The starting design was a 67-residue minibinder set against a DUF6265 domain-containing protein from Sphingomonas. None of the binders described here was made or assayed; all structures and outcomes were computed.

Target sequence: MIALLLFLADTPAQMPMPAFLSGCWTSEQDGEWTEECWSTTRGGMMLGSARSGRGDRVTMWEWMRIDRGADGKPTFHASPKGVPSSAFPAVRATATEFEVINAAHDYPQRIVYRRTADGLEAEISLADGSKANRWSYRRSDSPTR

Starting binder sequence: KIKMKFSPETTGFLDALEEFASEVGDEIDDADDFYDAFLEVAKENGVPIEGSMPSHHYVFNYFRKNR

Co-folded model of the target and the binder:
């Protein structure tokens, strides 16, 4: 009996798409609510939306997408109020973290999402991590209605 | 409604926000009004701030921190 030890030759050629973002996420602070929703990955693309408001009034919104750039990296694209803007290629992507950077953007230059036990953390900053702000989302149960 | 002029070296989001907040002080007591006024003043001063969800969150947190 030959005992065969197989090491799968993993080539980490591509960062994973940030599947953990899928679903809807909410945050509320000082009467302002924020909701951010992401589709699952299909055709190499995730679609997203975000809105903030107070009570029943929306004060800010945007569309987003994540697809792969020509370099194969997951790339975050923002479209504030529907107007295409900056692209942020990933510098790190794991099962629980997604970090994108565009050092040529004014602010933010860096966006990080991290899946936590309680929900989803988001952080924005300059590329070097300075001028950071963070907020925490909980998973929303409302968008399926 | 708020009329002010940025210094000539104010060219980006962070510098514009700091200068705006210093000028208005406590005179705006609502975060949404603060954000809207900031964008308008920046536009009028030739510092086009692209309003995005991340930049909106930064301004809102800045406002709260300064109460």
């Amino acid at each position: 009996m030959i005992a065969l030890l197989l090491f799968l030759a993993d080539t980490p050629a591509q960062m994973p798409m940030p599947a953990f973002l899928s679903g809807c996420w909410t945050s509320e602070q000082d009467g302002e609510w924020t909701e951010e929703c992401w589709s699952t990955t299909r055709g190499g693309m995730m679609l997203g939306s975000a809105r903030s408001g107070r009570g029943d009034r929306v004060t800010m919104w945007e569309w987003m997408r994540i697809d792969r750039g020509a370099d194969g990296k997951p790339t975050f694209h923002a479209s504030p109020k529907g107007v295409p803007s900056s692209a942020f290629p990933a510098v790190r992507a794991t099962a629980t973290e997604f970090e994108v950077i565009n050092a040529a953007h004014d602010y933010p230059q860096r966006i990080v999402y991290r899946r936590t036990a309680d929900g989803l953390e988001a952080e924005i900053s300059l590329a070097d991590g300075s001028k950071a702000n963070r907020w925490s989302y909980r998973r929303s149960d409302s968008p399926t209605r | 409604k708020i009329k002010m002029k940025f210094s000539p070296e104010t060219t980006g989001f962070l510098d514009a926000l700091e200068e705006f907040a210093s000028e208005v002080g406590d005179e705006i007591d609502d975060a949404d009004d603060f954000y809207d006024a900031f964008l308008e003043v920046a536009k009028e001063n030739g510092v086009p701030i692209e309003g995005s969800m991340p930049s909106h969150h930064y301004v809102f947190n800045y406002f709260r921190k300064n109460r």

The binder's third helix lay across the target's strands. At one end, binder M53 nestled among target A50, R51, S52, M60, W61 and E62, and binder P54 rested on target P108 and I124. Further along, binder H56, H57, Y58, F60, N61 and R64 covered a surface running from the target's acidic D30 and E32 to its aromatic Y107 and W135.

From the first helix, binder F13 and L14 both leaned on the target loop at Y107. In the second, binder D32 formed a salt bridge with target R54 while lying near the like charge of target E32. Binder loop residues E50 and S52 met target S85 and P80, respectively. Each step made one mutation in the incumbent, the best design up to that point.

## Step 1: Position 58

Our model suggested that Y to E at position 58 severely hindered recognition of the target. The tyrosine, in the third helix, had lain against target Y107 and N133. The variant could not be placed reliably, so its contacts were unknown, but trading a broad ring for a carboxylate plausibly removed packing and added a charge that is costly to bury. The starting design remained the incumbent.

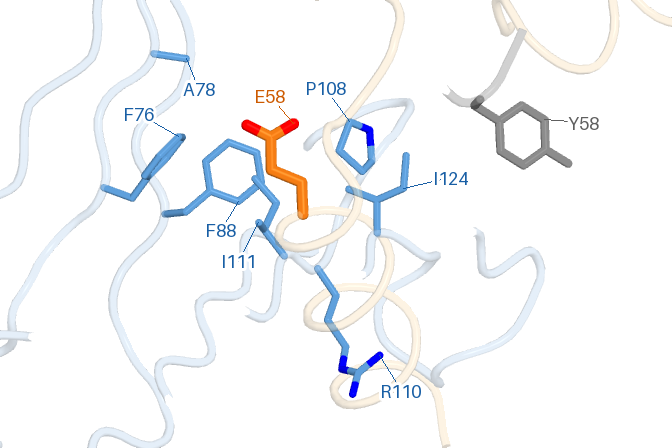
Y to E at position 58, laid onto the earlier design's pose, with the old side chain gray, the new one orange and target residues including F76, P108, I111 and I124 blue. Throughout, dashed lines are the polar contacts of just the one model drawn; a bond that most other predictions lack is treated as absent in the text.

## Step 2: Position 57

The variant with H to V at position 57 showed greatly reduced predicted binding and was dropped. The histidine had reached from the third helix to target T34 and W135, whereas the valine variant gave no trustworthy bound arrangement. A short, branched side chain may have been unable to span that site, and valine is also a relatively poor helix former.

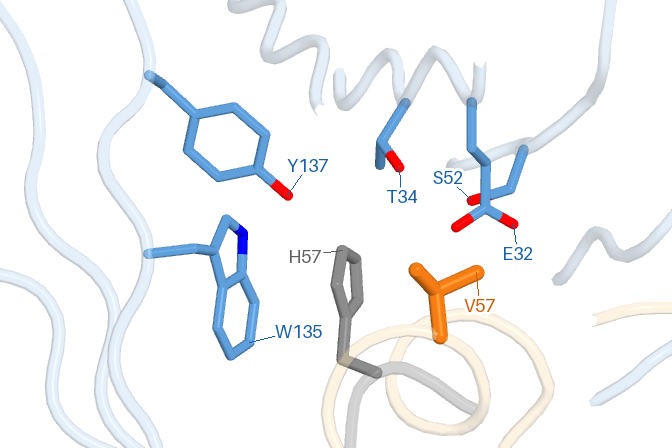
H to V at position 57, laid onto the earlier design's pose, with target T34, W135 and Y137.

## Step 3: Position 50

Taken alone, E to D at position 50 was expected to leave binding about as tight as the incumbent's. The loop glutamate had hydrogen-bonded to target S85, while aspartate, one carbon shorter, only grazed target P80, S85 and H105. That bond therefore seemed to contribute little. Glutamate stayed.

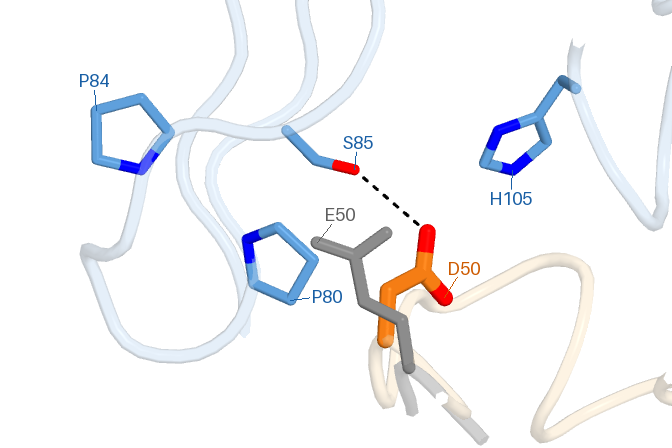
E to D at position 50, with target P80, S85 and H105.

## Step 4: Position 60

For F to L at position 60, the computed verdict was stabilizing for binding. The phenylalanine, in the third helix, had pressed against target D30 and E32; leucine only brushed target E32 and R54. Withdrawing a large nonpolar ring may have left the acidic groups better solvated.

Other contacts shifted too and could have contributed. Binder E50 gained a hydrogen bond to target H105, binder D32 settled against target R54, and binder H57 exchanged packing with target T34 for a hydrogen bond to target N133. This variant became the incumbent.

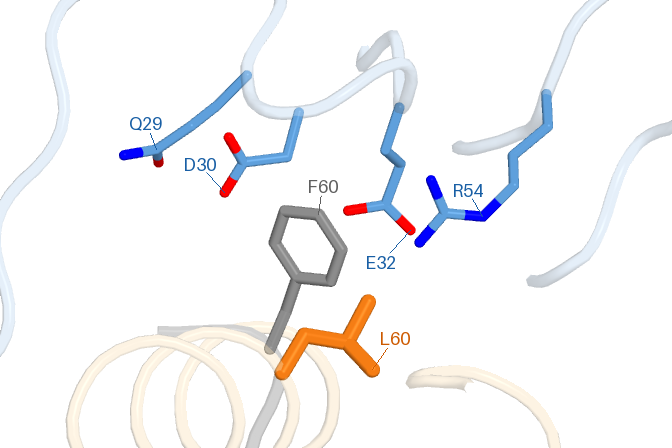
F to L at position 60, with target D30, E32 and R54.

## Step 5: Position 56

The model indicated that H to R at position 56 enhanced recognition of the target. Arginine preserved this third-helix position's contact with target M60 and added a salt bridge to target E32. Pairing with that carboxylate probably outweighed the repulsion from nearby target R54. Meanwhile, the hydrogen bond from binder H57 moved from target N133 to T34, and binder P54 lost contact with target P108. The arginine was carried forward alongside L60.

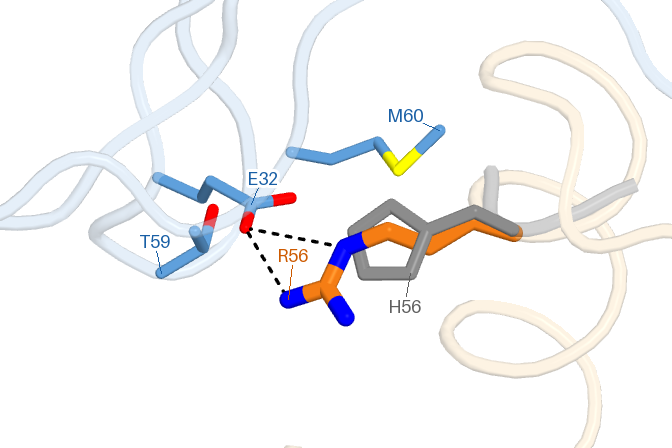
H to R at position 56, with target E32, T59 and M60.

## Step 6: Position 55

The variant with S to Q at position 55 showed improved predicted binding. Serine, early in the third helix, had scarcely reached target Y107 and I124. The longer glutamine hydrogen-bonded to the backbone of target Y107, and binder P54 regained its contact with target P108. A slender polar side chain appeared to suit the gap between the helix and this target loop. The new incumbent carried Q55, R56 and L60.

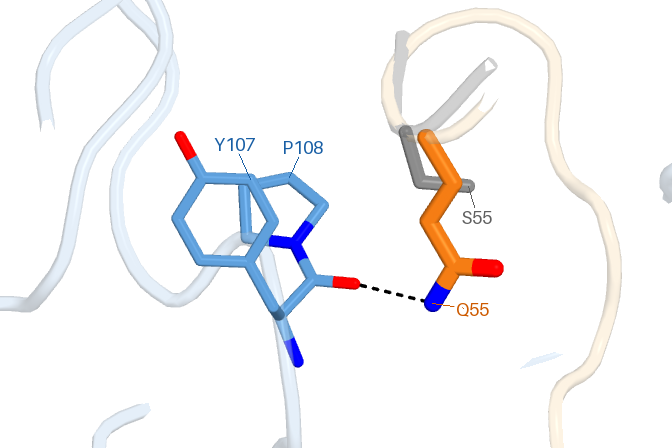
S to Q at position 55, with target Y107 and P108.

## Step 7: Position 64

On its own, R to I at position 64 gave a variant predicted to bind about as tightly as the incumbent. Isoleucine still touched target D30 from the far end of the third helix, but could not form the arginine's salt bridge to it. Binder Y58 gained a contact with target K131. The ion pair may have been worth little, as is common where water competes for charges. Arginine was retained.

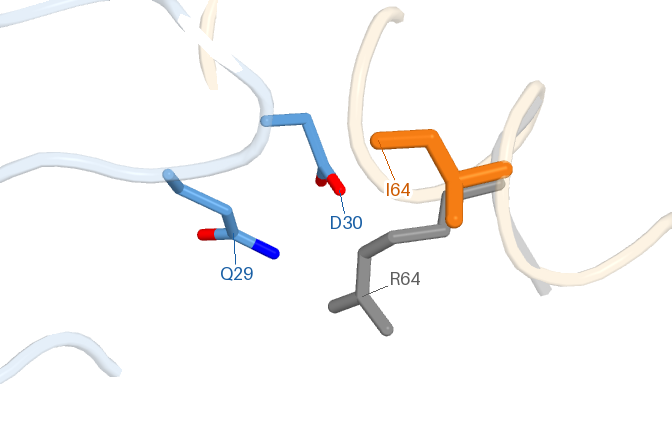
R to I at position 64, with target Q29 and D30.

## Step 8: Position 54

The modelled verdict on P to Y at position 54 was neutral for binding. Tyrosine kept the proline's contacts with target P108 and I124, extended to F76, I111 and W135, and hydrogen-bonded to target Y113. However, binder M53 drew away from target R51 and S52, and a salt bridge between binder E18 and target K131 was lost. Accommodating the ring may have cost as much as its new contacts returned, and proline stayed.

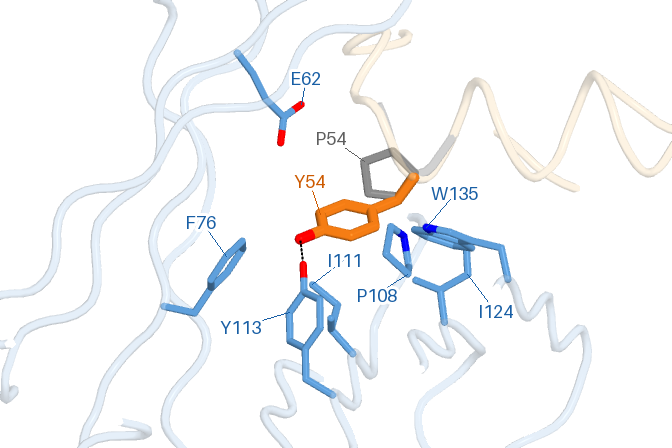
P to Y at position 54, with target F76, P108, I111, Y113, I124 and W135.

## Step 9: Position 55

Our model suggested that Q to W at position 55 hindered recognition of the target. Like glutamine, tryptophan hydrogen-bonded to the backbone of target Y107, so that bond alone did not account for the preference here. The bulky indole may have strained the surrounding fit, since binder E18 lost its salt bridge to target K131 and binder M53 lost contact with target W61. The incumbent kept glutamine.

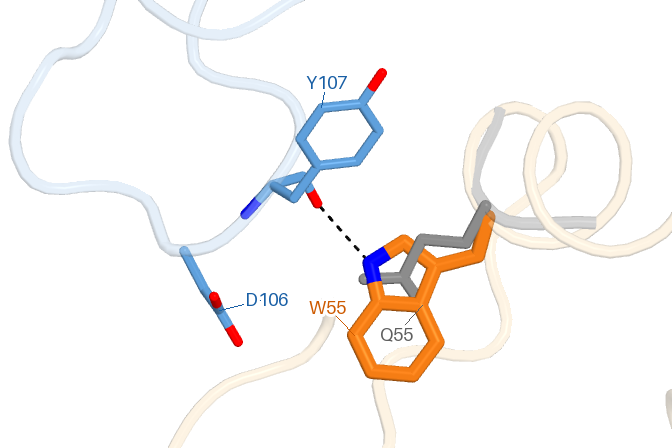
Q to W at position 55, with target D106 and Y107.

## Step 10: Position 53

The variant with M to G at position 53 showed essentially unchanged predicted binding. All the methionine's packing against target A50 through S52 and M60 through E62 disappeared, leaving the backbone hydrogen bond to E62. Binder N61 also lost a hydrogen bond to target N133, while binder E50, Y58 and R64 picked up target P80, K131 and Q29, respectively. The contacts did not readily explain why so large a deletion was tolerated. Methionine remained.

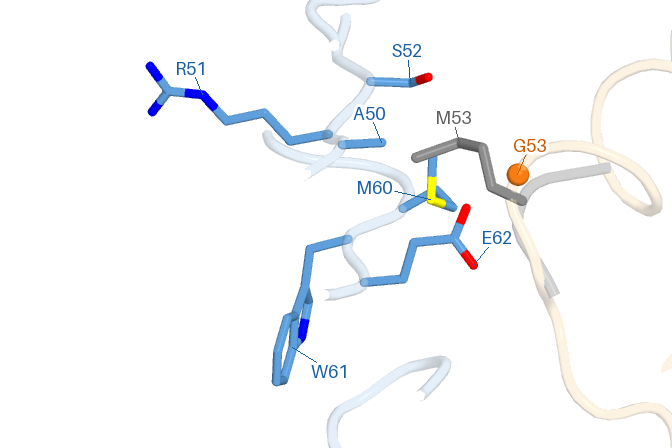
M to G at position 53, with target A50, R51, S52, M60, W61 and E62.

## Step 11: Position 13

Taken alone, F to R at position 13 was expected to make binding far weaker than the incumbent's. The first-helix phenylalanine had rested on target Y107 and made a backbone hydrogen bond to target D106. Arginine kept that bond, added packing and a salt bridge with D106, and hydrogen-bonded to target H105 and the Y107 backbone.

The ring contact was gone, though, and binder M53 shifted from target R51, S52 and W61 toward T34. The new polar links apparently could not replace nonpolar packing, perhaps because arginine must shed water to make them. The mutation was set aside.

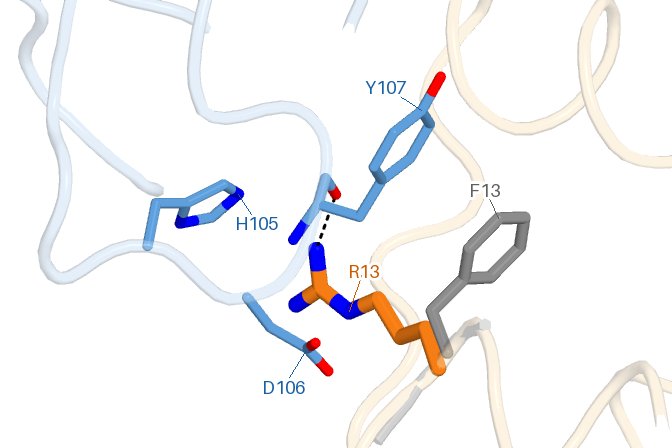
F to R at position 13, with target H105, D106 and Y107.

## Step 12: Position 57

According to the model, H to R at position 57 did not appreciably affect recognition. Arginine lay against target W135 as histidine had, and hydrogen-bonded to target T34 in place of packing there, while a backbone hydrogen bond to target N133 was lost. Unlike valine, both residues offer a flat polar group with some reach, which may be what this site required. Histidine was kept.

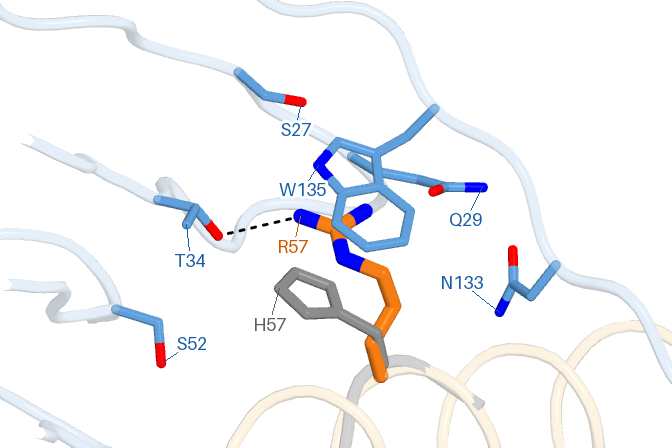
H to R at position 57, with target T34, N133 and W135.

## Step 13: Position 14

The variant with L to M at position 14 showed much the same computed binding and was not adopted. Leucine had bridged from the first helix to target Y107, L126 and K131, and methionine held all but L126. Binder Q55 and Y58 gained packing with target Y107 and K131, respectively. One medium-sized nonpolar side chain seemed to serve as well as the other.

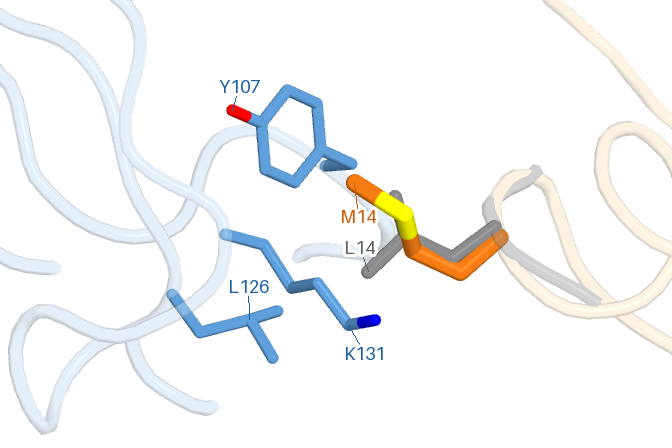
L to M at position 14, with target Y107, L126 and K131.

## Step 14: Position 54

For P to L at position 54, the predicted verdict was neutral for binding. Leucine added target I111 and W135 to the proline's partners, P108 and I124. Binder E50 and Y58 gained contacts with target P80 and K131, while binder M53 lost target S52. As with tyrosine, covering more of this hydrophobic patch brought no evident benefit, perhaps because proline's rigidity near the start of the helix had value of its own. The incumbent stood.

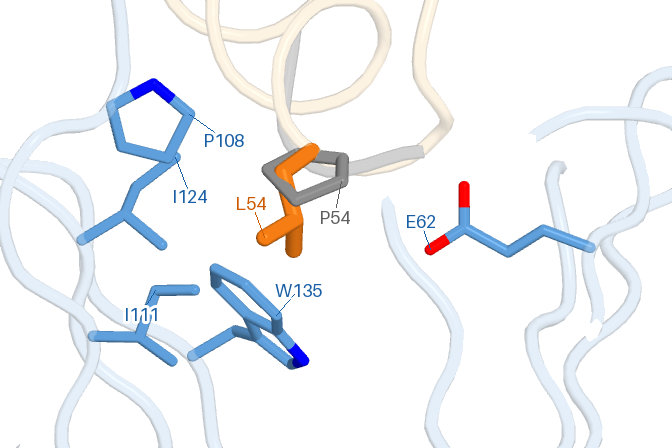
P to L at position 54, with target P108, I111, I124 and W135.

## Step 15: Position 61

By itself, N to D at position 61 gave a variant expected to bind about as tightly as the incumbent. Aspartate still met target N133 from the third helix, but the asparagine's hydrogen bond to it was lost, as was the backbone hydrogen bond between binder H57 and the same residue. Neither bond appeared essential. Asparagine stayed in place.

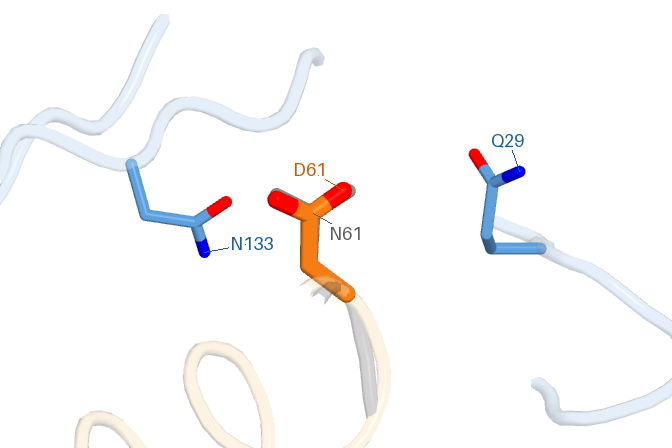
N to D at position 61, with target Q29 and N133.

## Step 16: Position 53

The computed verdict on M to L at position 53 was neutral for binding. Leucine retained target A50, R51, M60 and E62, including the backbone hydrogen bond, and exchanged target S52 and W61 for T34. Nearby, binder R56 slid from target M60 to T59. The site seemed indifferent to the exact shape of its occupant, in keeping with the glycine result, and the mutation was not carried forward.

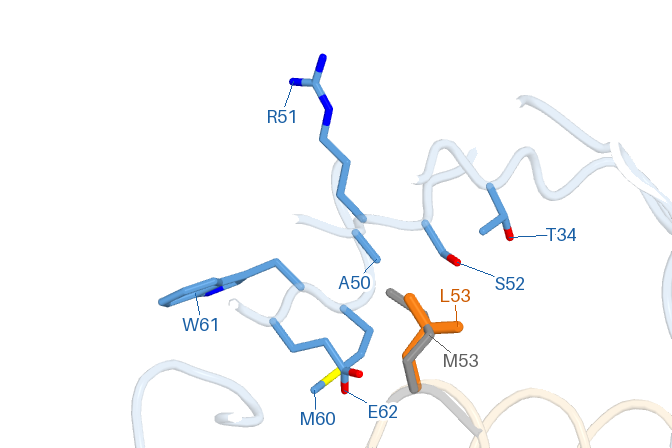
M to L at position 53, with target T34, A50, R51, M60 and E62.

## Step 17: Position 53

Our model suggested that M to N at position 53 left recognition about the same. Asparagine packed against only target A50 and M60, kept the backbone hydrogen bond to target E62 and added a hydrogen bond to target Y137. Binder E50 traded its bond to target H105 for contact with P80. Hydrophobicity was apparently not required at position 53, although the incumbent retained methionine.

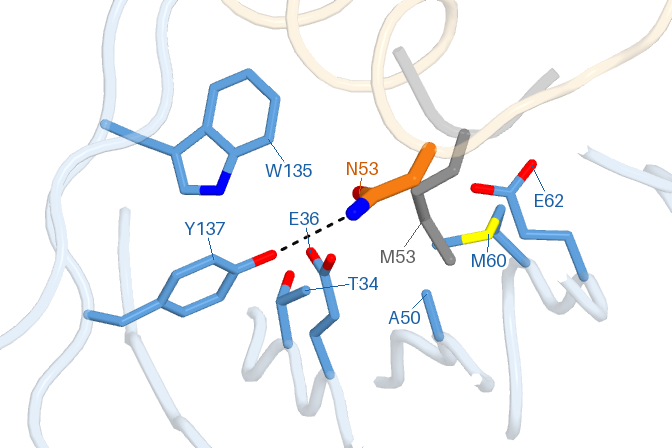
M to N at position 53, with target A50, M60, E62 and Y137.

## Step 18: Position 14

The variant with L to N at position 14 showed no real change in predicted binding. Asparagine touched target Y107 but gave up the leucine's contacts with target L126 and K131. As in the methionine variant, binder Q55 and Y58 gained packing with target Y107 and K131, which may have offset the loss. Leucine was retained.

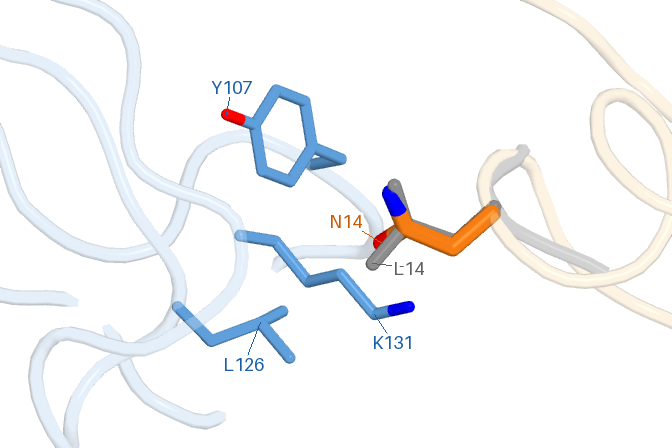
L to N at position 14, with target Y107, L126 and K131.

## The final design

The best design overall was the incumbent from step 6, combining F to L at position 60, H to R at position 56 and S to Q at position 55. It was predicted to bind far better than the start, and its interface was modelled with confidence.

Final binder sequence: KIKMKFSPETTGFLDALEEFASEVGDEIDDADDFYDAFLEVAKENGVPIEGSMPQRHYVLNYFRKNR

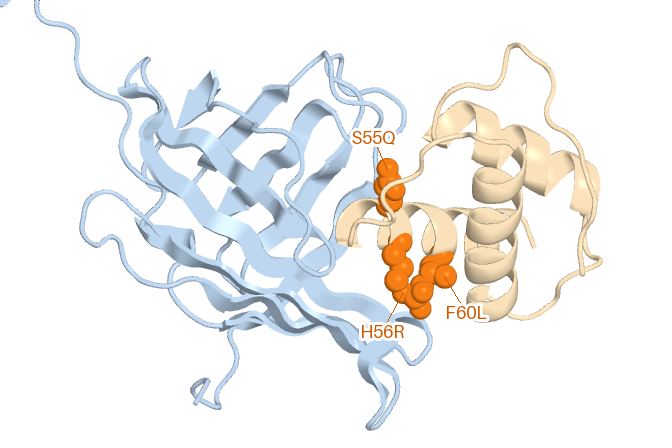
The whole final complex, with the target pale blue, the binder pale orange and the side chains that differ from the start as orange spheres.

## What the target wanted

The predictions favored aromatic side chains at binder positions 13 and 58, both against target Y107, and histidine or arginine at position 57, spanning target T34 and W135. These positions appeared to carry the interface. Around them, the preference was for glutamine at 55 to reach the target's Y107 backbone, arginine at 56 to pair with target E32, and leucine over phenylalanine at 60, beside the target's acidic patch.

Binder positions 14, 50, 53, 54, 61 and 64 accepted every substitution tried without predicted gain or loss. Position 53 was tolerant despite its extensive packing, though every variant kept the backbone hydrogen bond to target E62, so the value of that bond went untested.

The predictions weighed most heavily against replacing the rings with charges, as with arginine at 13 or glutamate at 58, and against the short, branched valine at 57. They also disfavored the bulk of tryptophan at 55. Overall, they favored preserving the aromatic packing around target Y107 over adding polar contacts at its expense.